Walking an antibody across a tail assembly chaperone

The target is a tail assembly chaperone from the bacterium Kitasatospora cheerisanensis KCTC 2395; the sequence used may be one domain of it. Such proteins help build the tails of phages and phage-like particles.

Target: MTNTPVSLAGLMQEAEQTYTGLPIELRAGGTATLLNPVMLDDETREHAVELMAALDAADGTSIGDQVDAVRTALVSVADDQDAVHEEIRDWPVPALLLVLQHYMKAVQLGEASSSSS

The site is mostly helical. One stretch runs from Glu43 to Leu51, another from Asp65 to Val75, and a third from Gln81 to Arg89, with Arg27, Ala28 and Asp90 in loops. It is rich in acids, broken up by the basic Arg27, Arg71 and Arg89 and by greasier spots such as Leu51 and Val75.

The binder is an antibody Fv with a heavy chain (HC) and a light chain (LC), each numbered sequentially from its first residue. Every structure and every outcome below was computed, not measured.

Starting HC and LC: VH: DVQLQESGPSLVKPSQTLSLTCSVTGDSITSGRWSWIRKFPGNRLEYMGYVRFRGNIYYNPSLKSRISITRDTSKNQYYLDLNSVTTEDTATYYCANNNGRYWGQGTLVTVSA VL: DIVLTQSPATLSVTPGNSVSLSCRASQSVRLILHWYQQKSHESPRLLIKYGHHRVSGIPSRFRGRGRGTRFRLSINSVETEDFGMYFCQQDHSDPLTFGGGTKLEIK

Computed backbone of the complex, before any changes:
Amino acid sequence: MTNTPVSLAGLMQEAEQTYTGLPIELRAGGTATLLNPVMLDDETREHAVELMAALDAADGTSIGDQVDAVRTALVSVADDQDAVHEEIRDWPVPALLLVLQHYMKAVQLGEASSSSS
Amino acid sequence: DVQLQESGPSLVKPSQTLSLTCSVTGDSITSGRWSWIRKFPGNRLEYMGYVRFRGNIYYNPSLKSRISITRDTSKNQYYLDLNSVTTEDTATYYCANNNGRYWGQGTLVTVSA
Amino acid sequence: DIVLTQSPATLSVTPGNSVSLSCRASQSVRLILHWYQQKSHESPRLLIKYGHHRVSGIPSRFRGRGRGTRFRLSINSVETEDFGMYFCQQDHSDPLTFGGGTKLEIK
Repeated sequence: MTNTPVSLAGLMQEAEQTYTGLPIELRAGGTATLLNPVMLDDETREHAVELMAALDAADGTSIGDQVDAVRTALVSVADDQDAVHEEIRDWPVPALLLVLQHYMKAVQLGEASSSSS
Repeated sequence: DVQLQESGPSLVKPSQTLSLTCSVTGDSITSGRWSWIRKFPGNRLEYMGYVRFRGNIYYNPSLKSRISITRDTSKNQYYLDLNSVTTEDTATYYCANNNGRYWGQGTLVTVSA
Repeated sequence: DIVLTQSPATLSVTPGNSVSLSCRASQSVRLILHWYQQKSHESPRLLIKYGHHRVSGIPSRFRGRGRGTRFRLSINSVETEDFGMYFCQQDHSDPLTFGGGTKLEIK
């Protein structure tokens, strides 16, 4: 065990490696990251969590409403919201559902354990 | 830094075509969304249409095929043509990018005999 | 078309006091609503994106809240530079639309 004091800067660098997100490729070039909710500001996190909870509760099973909620959730967690909004605006439904599935696995939502792959 | 500048005539006669150019510096028009927006007398804003990074174009149905938006990526410019104008098309015309993050200064176009 | 109804049409306030501007959508726009300020003879200035995300350089006294059909823009301790027009704009569905605006003026 080191006797070196922990610092906010050091802890935040470690957090970036610990609380990973899901990078996505942008057709306009570059990447954007769908962030781990822990890395979001408080207000953004509240909105994203509420939206994802509504997806889980899905009592209105309209494909259109579900897809619309998925798009909004993905935009909400993006590090570059404009870039992601523009990228996914015309994605087909299967891509939106699959990227959400990949995102949920990458950020381990609903799990407090270290059961990641 | 991103800058947008509208250019074109300030006076157009009824039934003619209004043609405007947006010149963009500091960013490529092949990235993001590039829009035309107008403000009527009385402070009403109308989103006229846009071109997306892949070249996809959207027109507001209220303009009923009178509108044409095109671009020239080699000049980093995009264009507005509005056909068959009437005095009701008198407005300040703006170009804007990325959901309105950057705007041109606007150009007043008066439609008058 | 999604209609955005802003209220009040005019809001008079003494500098230093706080205000809240309302934007109501005719159908859900989820979080995809933006707020603009426009002063006389200037281009619109983006303040808030995606319901609550303050754009870089915008003072913290501006705060956006809301989702779905009901949105508010709050300005804490209004400053003399804040007077002008405020518009909401939805970016959820084409055609993209603006609200009719709220004029913020000195009392």

Each candidate carried its swaps on the best design so far, the baseline.

1. The first candidate placed glycine in place of LC Arg30 and isoleucine in place of LC Leu31, both in CDR-L1. Arg30 had formed a salt bridge with target Asp68 and reached the backbone of Asp65; Leu31 had rested on His47 and Thr72. The candidate came out ahead in the prediction and became the baseline. Gly30 only grazed Thr72, while Ile31 settled against Leu51 and Ser76. Greasy contact with Leu51 may have helped, but the contacts don't explain why losing a salt bridge cost so little.

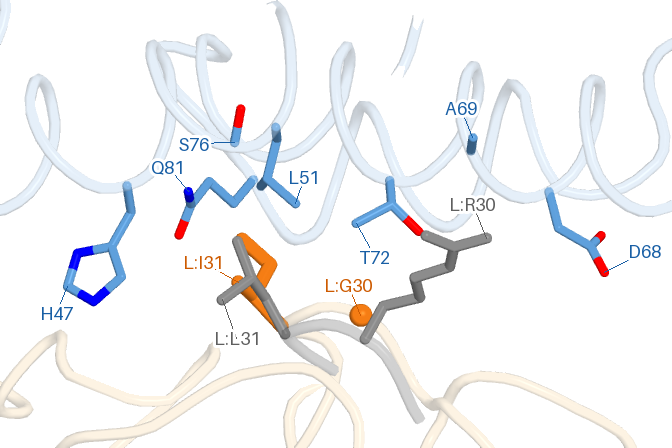
LC Arg30 to glycine and LC Leu31 to isoleucine, old side chains gray and new ones orange, beside target residues in blue including His47, Leu51, Asp68 and Thr72. Dashes in these pictures mark polar contacts in a single prediction; only those that persist from model to model count as bonds in the text.

2. Next came tryptophan in place of HC Tyr50 (CDR-H2) and aspartate in place of LC Ile32 (CDR-L1). Tyr50 had hydrogen-bonded to target Arg89, and Ile32 had lain against Val75 and His85. The modelled interface deteriorated, so the baseline stood. Trp50 found no lasting partner. Asp32 hydrogen-bonded to His85 but lost Val75, probably because a charged group is a poor match for a greasy side chain.

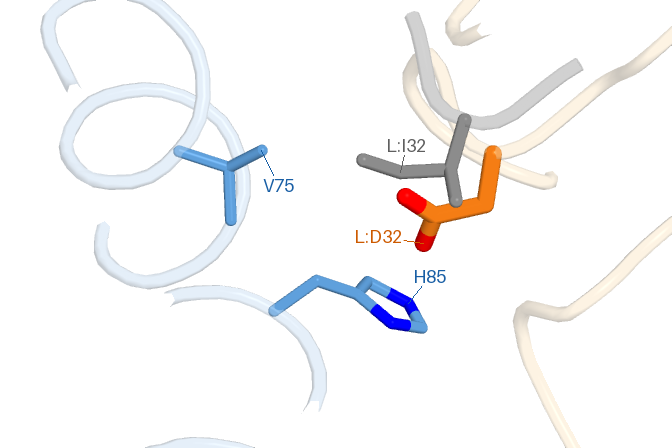
LC Ile32 to aspartate, near target Val75 and His85.

3. This candidate had lysine in place of HC Arg52 and tyrosine in place of HC Phe53, neighbors in CDR-H2. Arg52 had bridged target Glu86 and Asp90 and hydrogen-bonded to the backbone of Glu86; Phe53 had covered Arg27, Ala28 and Glu86. It came out behind in the prediction and was set aside. Lys52 held Glu86 but lost Asp90, and Tyr53 no longer covered Glu86. Lysine keeps the positive charge but has a smaller charged group, which may be why it served fewer partners.

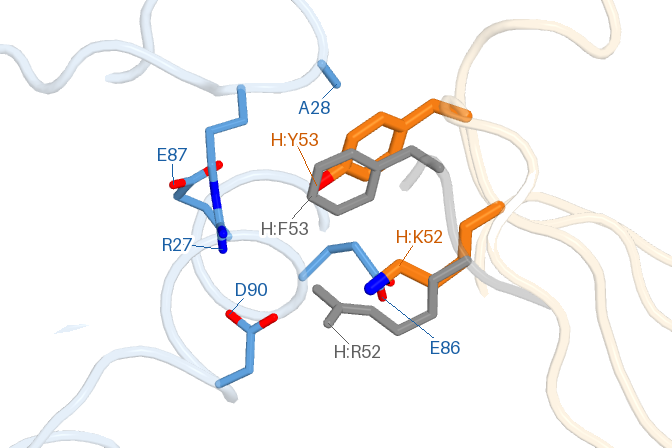
HC Arg52 to lysine and HC Phe53 to tyrosine, near target Arg27, Ala28, Glu86 and Asp90.

4. Here isoleucine stood in place of HC Phe53 and glutamate in place of LC Asp94 (CDR-L3). Phe53 had the same three neighbors as before, and Asp94 had formed a salt bridge with target Arg89. Again the modelled interface deteriorated, and the baseline was kept. Ile53 touched only Ala28, and Glu94 merely brushed Arg89. Isoleucine lacks the broad, flat ring of phenylalanine, a likely reason for the lost coverage, though the two swaps can't be separated.

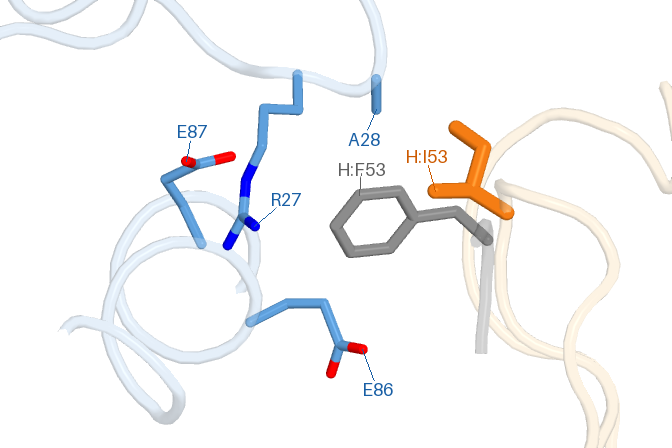
HC Phe53 to isoleucine, near target Arg27, Ala28 and Glu86.

5. Two CDR-L3 acids changed together: alanine in place of LC Asp91 and leucine in place of LC Asp94. The backbone of Asp91 had hydrogen-bonded to target His85, and Asp94 had bridged Arg89. The candidate fell far behind in the prediction, leaving the baseline untouched. Neither new residue could be placed reliably by the model. Both swaps removed a negative charge near Arg89, which plausibly hurt, but their shares are unknown.

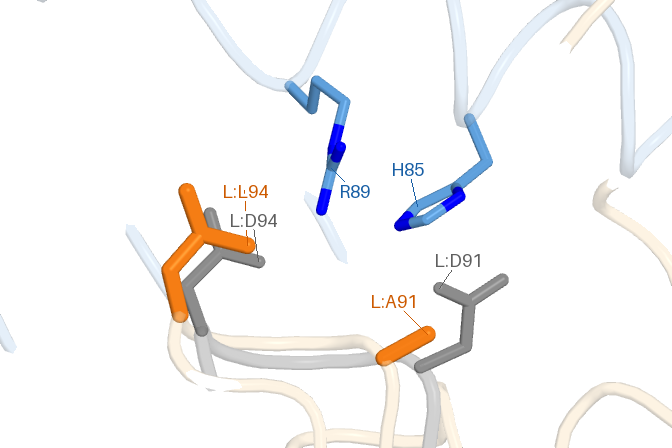
LC Asp91 to alanine and LC Asp94 to leucine, near target His85 and Arg89.

6. In CDR-L2, tyrosine went in place of LC His52 and alanine in place of LC His53. His52 had lain against target Glu43 and His47 and hydrogen-bonded to Thr44; His53 had only skimmed Gln81. The prediction put this candidate level with the baseline, which was not replaced. Tyr52 kept those contacts and added a hydrogen bond to Gln81, while Ala53 touched as little as His53 had. Tyrosine's larger ring seems to fit here, though with no visible gain in this pairing.

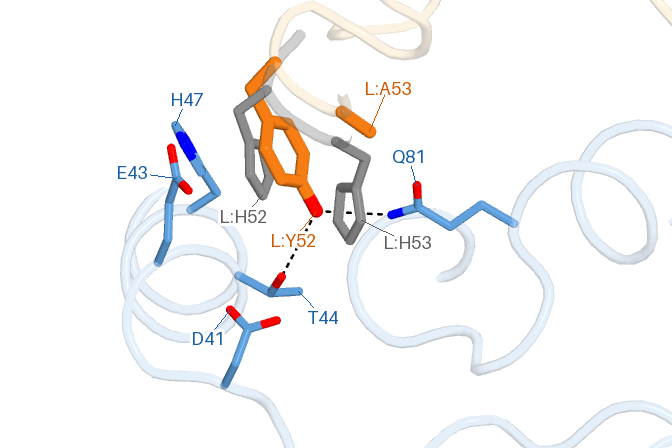
LC His52 to tyrosine and LC His53 to alanine, near target Glu43, Thr44, His47 and Gln81.

7. The seventh candidate paired asparagine in place of HC Arg54 (CDR-H2) with leucine in place of LC His92 (CDR-L3). Arg54 had lain against target Arg27 despite their like charges, and His92 had rested on Asp68. The modelled interface improved, and both swaps were carried forward as the new baseline. Asn54 made only slight contact with Arg27 and Asp90; Leu92 reached Thr72 as well as Asp68. Relief of the repulsion at Arg27 is one plausible reason, but Leu92 may deserve some or all of the credit.

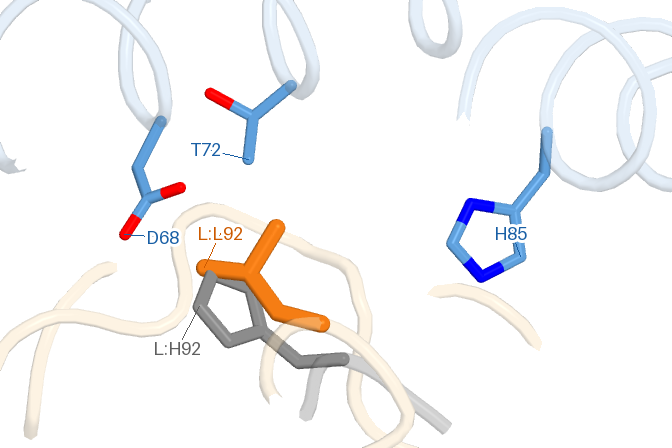
LC His92 to leucine, near target Asp68, Thr72 and His85.

8. Leucine then took the place of HC Gly32 (CDR-H1), and tyrosine that of LC Asp91. Gly32 had hardly met target Glu86. Asp91 had hydrogen-bonded to His85 through both backbone and side chain, and to Arg89 through its backbone. This one came out behind in the prediction, and the baseline remained. Leu32 gained contact with Ala83 and Glu86, while Tyr91 lay on His85 but lost Arg89. Tyrosine offers Arg89 no negative charge, a possible part of the loss.

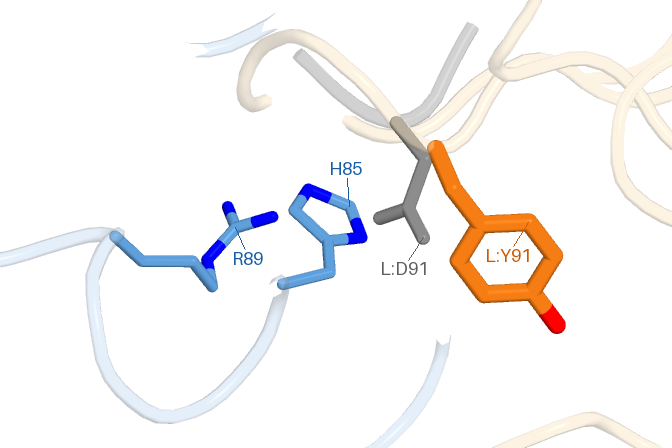
LC Asp91 to tyrosine, near target His85 and Arg89.

9. Leucine in place of LC Ile31 was joined by threonine in place of LC Tyr50 (CDR-L2). Ile31 had touched target Leu51 and Ser76; Tyr50 had covered Val75, Gln81 and Asp82, with a hydrogen bond to Asp82. The modelled interface deteriorated badly, so neither swap was kept. Leu31 exchanged Leu51 for His47, and Thr50 retained only a hydrogen bond to Gln81. Threonine is probably too small to replace tyrosine's broad surface, though Leu31 may have contributed.

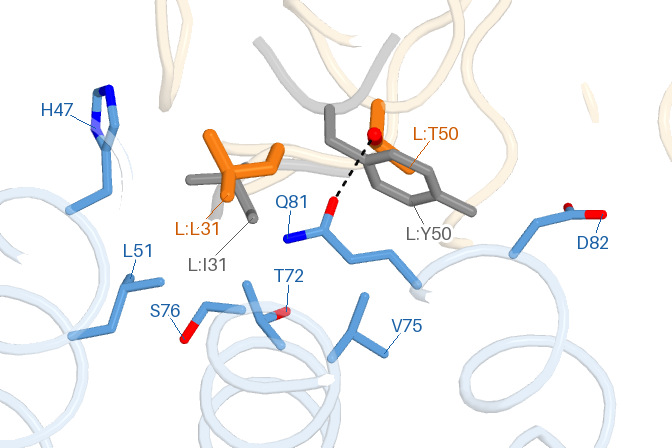
LC Ile31 to leucine and LC Tyr50 to threonine, near target His47, Leu51, Val75, Gln81 and Asp82.

10. Glycine went in place of HC Arg33 (CDR-H1), and tyrosine again in place of LC His52. Arg33 had bridged target Glu86 while sitting near the like charge of Arg89; His52 had its earlier contacts with Glu43, Thr44 and His47. The candidate came out ahead in the prediction, and both swaps entered the baseline. Gly33 made no steady contact, while Tyr52 lay across all three residues and kept the hydrogen bond to Thr44. Removing a positive charge near Arg89 may have helped, but the pair can't be untangled.

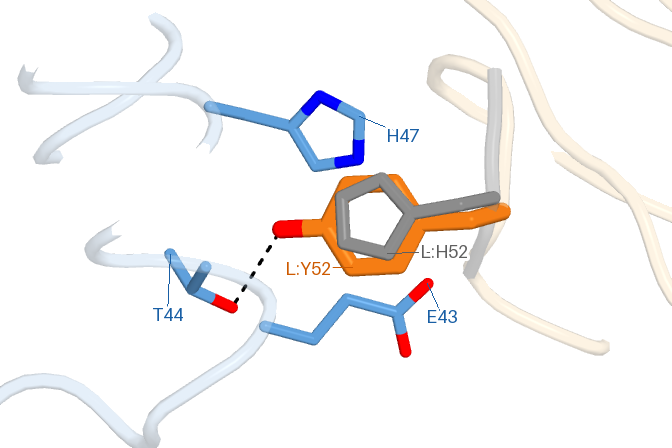
LC His52 to tyrosine, near target Glu43, Thr44 and His47.

11. The following candidate carried leucine in place of HC Phe53 and aspartate in place of LC Gly30. Phe53 had covered target Arg27, Ala28 and Glu86, whereas Gly30 had only light contact with Leu51 and Thr72. It came out behind in the prediction, and the baseline held. Leu53 lost Ala28, and nearby HC Arg52 lost its links to Glu86; Asp30 gained a hydrogen bond to His47. Leucine's smaller, non-aromatic side chain may cover this corner less well.

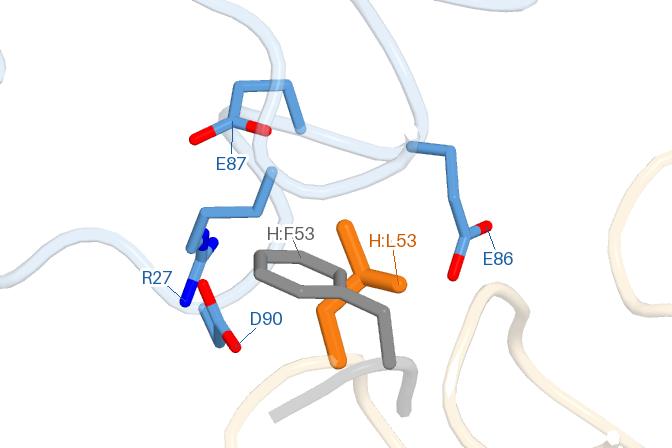
HC Phe53 to leucine, with the old binder laid onto the new pose, near target Arg27, Glu86 and Asp90.

12. Methionine in place of HC Tyr50 was tested with glutamate in place of HC Phe53. Tyr50 by now only grazed target Arg89, while Phe53 kept its three neighbors. The modelled interface deteriorated, and the swaps were dropped. Met50 leaned on Arg89, but Glu53 touched only Ala28. A negative charge close to Glu86 was probably unwelcome.

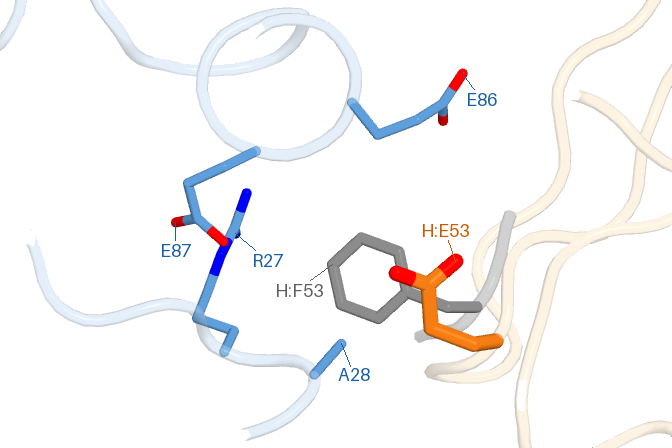
HC Phe53 to glutamate, near target Arg27, Ala28 and Glu86.

13. Threonine in place of HC Arg52 came with phenylalanine in place of LC Leu92. Arg52 had bridged target Glu86 and Asp90, and Leu92 had lain against Asp68 and Thr72. The prediction placed this candidate far behind the baseline, which stayed. Thr52 scarcely met Glu86, and Phe92 lost Thr72. Threonine is short and uncharged, so it can't form arginine's salt bridges, a likely part of the loss.

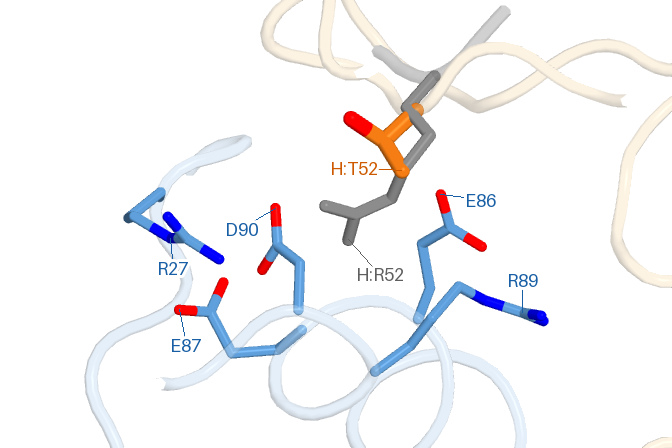
HC Arg52 to threonine, near target Arg27, Glu86 and Asp90.

14. Both chains changed at position 50: arginine in place of HC Tyr50 and lysine in place of LC Tyr50. The HC tyrosine had barely met target Arg89; the LC one had covered Val75, Gln81, Asp82 and His85 and hydrogen-bonded to Asp82. The outcome was a near tie, and the baseline was retained. HC Arg50 sat near the like charge of Arg89. LC Lys50 bridged Asp82, but HC Arg101 lost its own salt bridge there. Such gains and losses may have roughly cancelled.

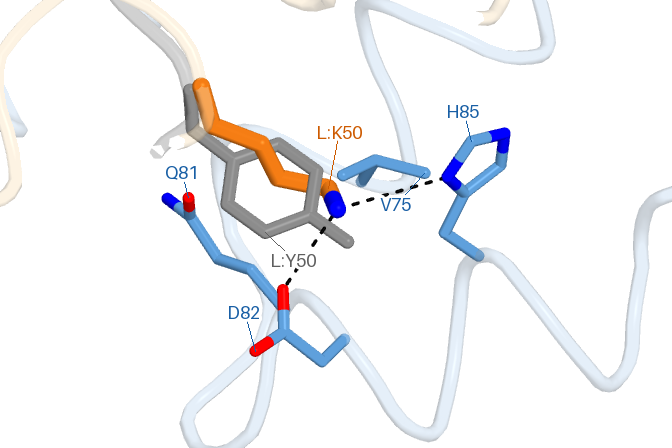
LC Tyr50 to lysine, near target Val75, Gln81, Asp82 and His85.

15. Lysine returned in place of HC Arg52, this time with methionine in place of LC Ile32. Arg52 had bridged target Glu86 and Asp90; Ile32 had lain against Thr72, Val75 and His85. The candidate dropped far behind in the prediction and was not carried forward. Lys52 now held Asp90 but lost Glu86, again serving one acid rather than both. Met32 touched the same residues as Ile32, so the contacts don't show whether it did harm.

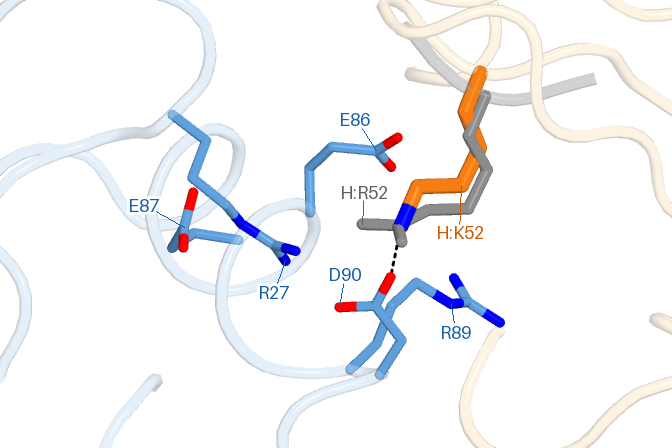
HC Arg52 to lysine, near target Arg27, Glu86, Arg89 and Asp90.

16. Threonine in place of LC Val29 (CDR-L1) accompanied glutamine in place of LC Asp91. Val29 had only skimmed target Thr72, while Asp91 had hydrogen-bonded to His85 and bridged Arg89. The modelled interface deteriorated, leaving the baseline as it was. Thr29 was as marginal as Val29. Gln91 kept its backbone hydrogen bond to His85 but lost the salt bridge, as expected of an uncharged side chain.

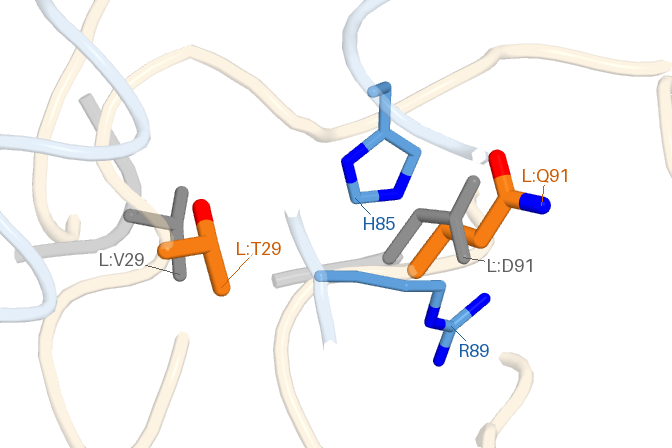
LC Val29 to threonine and LC Asp91 to glutamine, near target His85 and Arg89.

17. Finally, lysine went in place of HC Arg101 (CDR-H3) and serine in place of LC Gly30. Arg101 had bridged target Asp82, and Gly30 had brushed Leu51 and Thr72. The candidate came out behind in the prediction, and the baseline was unchanged. Lys101 found no steady partner, even though Ser30 gained a hydrogen bond to Thr72. Since lysine is also positively charged, charge alone can't explain the lost bridge.

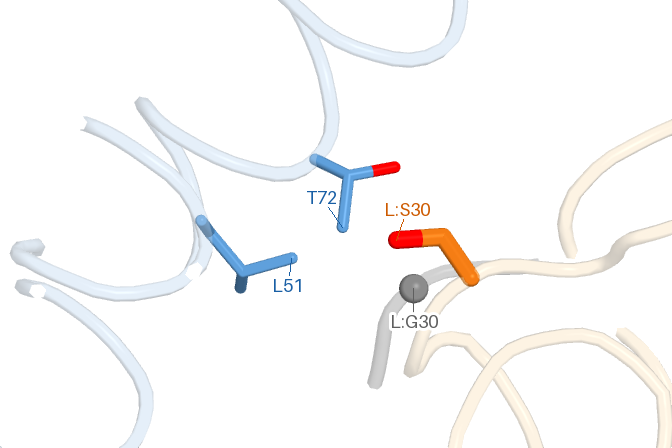
LC Gly30 to serine, near target Leu51 and Thr72.

The overall best was therefore the tenth candidate, predicted to be far better than the start. It carried HC Gly33 and Asn54, and LC Gly30, Ile31, Tyr52 and Leu92.

Final HC and LC: VH: DVQLQESGPSLVKPSQTLSLTCSVTGDSITSGGWSWIRKFPGNRLEYMGYVRFNGNIYYNPSLKSRISITRDTSKNQYYLDLNSVTTEDTATYYCANNNGRYWGQGTLVTVSA VL: DIVLTQSPATLSVTPGNSVSLSCRASQSVGIILHWYQQKSHESPRLLIKYGYHRVSGIPSRFRGRGRGTRFRLSINSVETEDFGMYFCQQDLSDPLTFGGGTKLEIK

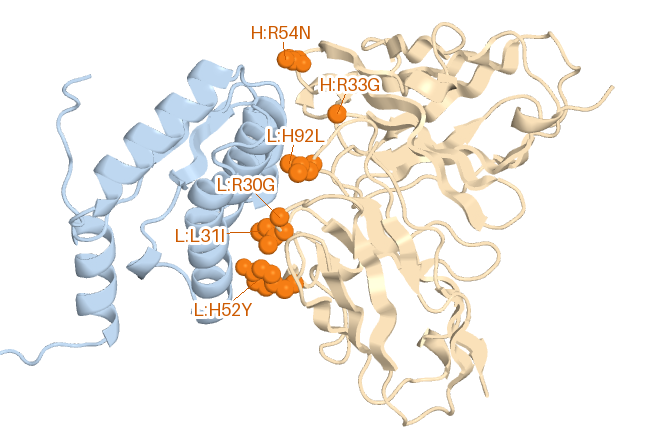
The whole final complex, target pale blue and binder pale orange, with side chains that differ from the start shown as orange spheres.

What does this target want from a binder? The predictions favor arginine at HC 52, able to reach both Glu86 and Asp90; lysine and threonine both fell behind, always alongside another swap. They favor phenylalanine at HC 53, over Arg27, Ala28 and Glu86, since tyrosine, isoleucine, leucine and glutamate all lost in pairs. Arginine at HC 101 suits Asp82, with less certainty.

On the light chain, they favor aspartate at 91, facing His85 and Arg89, and a compact greasy residue at 31 and 32, near Leu51 and Val75. Position 50 needs a side chain long enough to cover Val75 and reach Asp82: tyrosine did so, lysine roughly matched it in a paired test, and threonine looked too small. Tyrosine at 52 and leucine at 92 belong to the best design, though neither was tested alone.

The things to avoid are an acid beside Glu86, loss of the negative charge facing Arg89, and surplus positive charge near Arg27 or Arg89. The last is the least certain, because HC Arg52 sits near both and still appears valuable. Whether any of these designs truly binds remains unknown.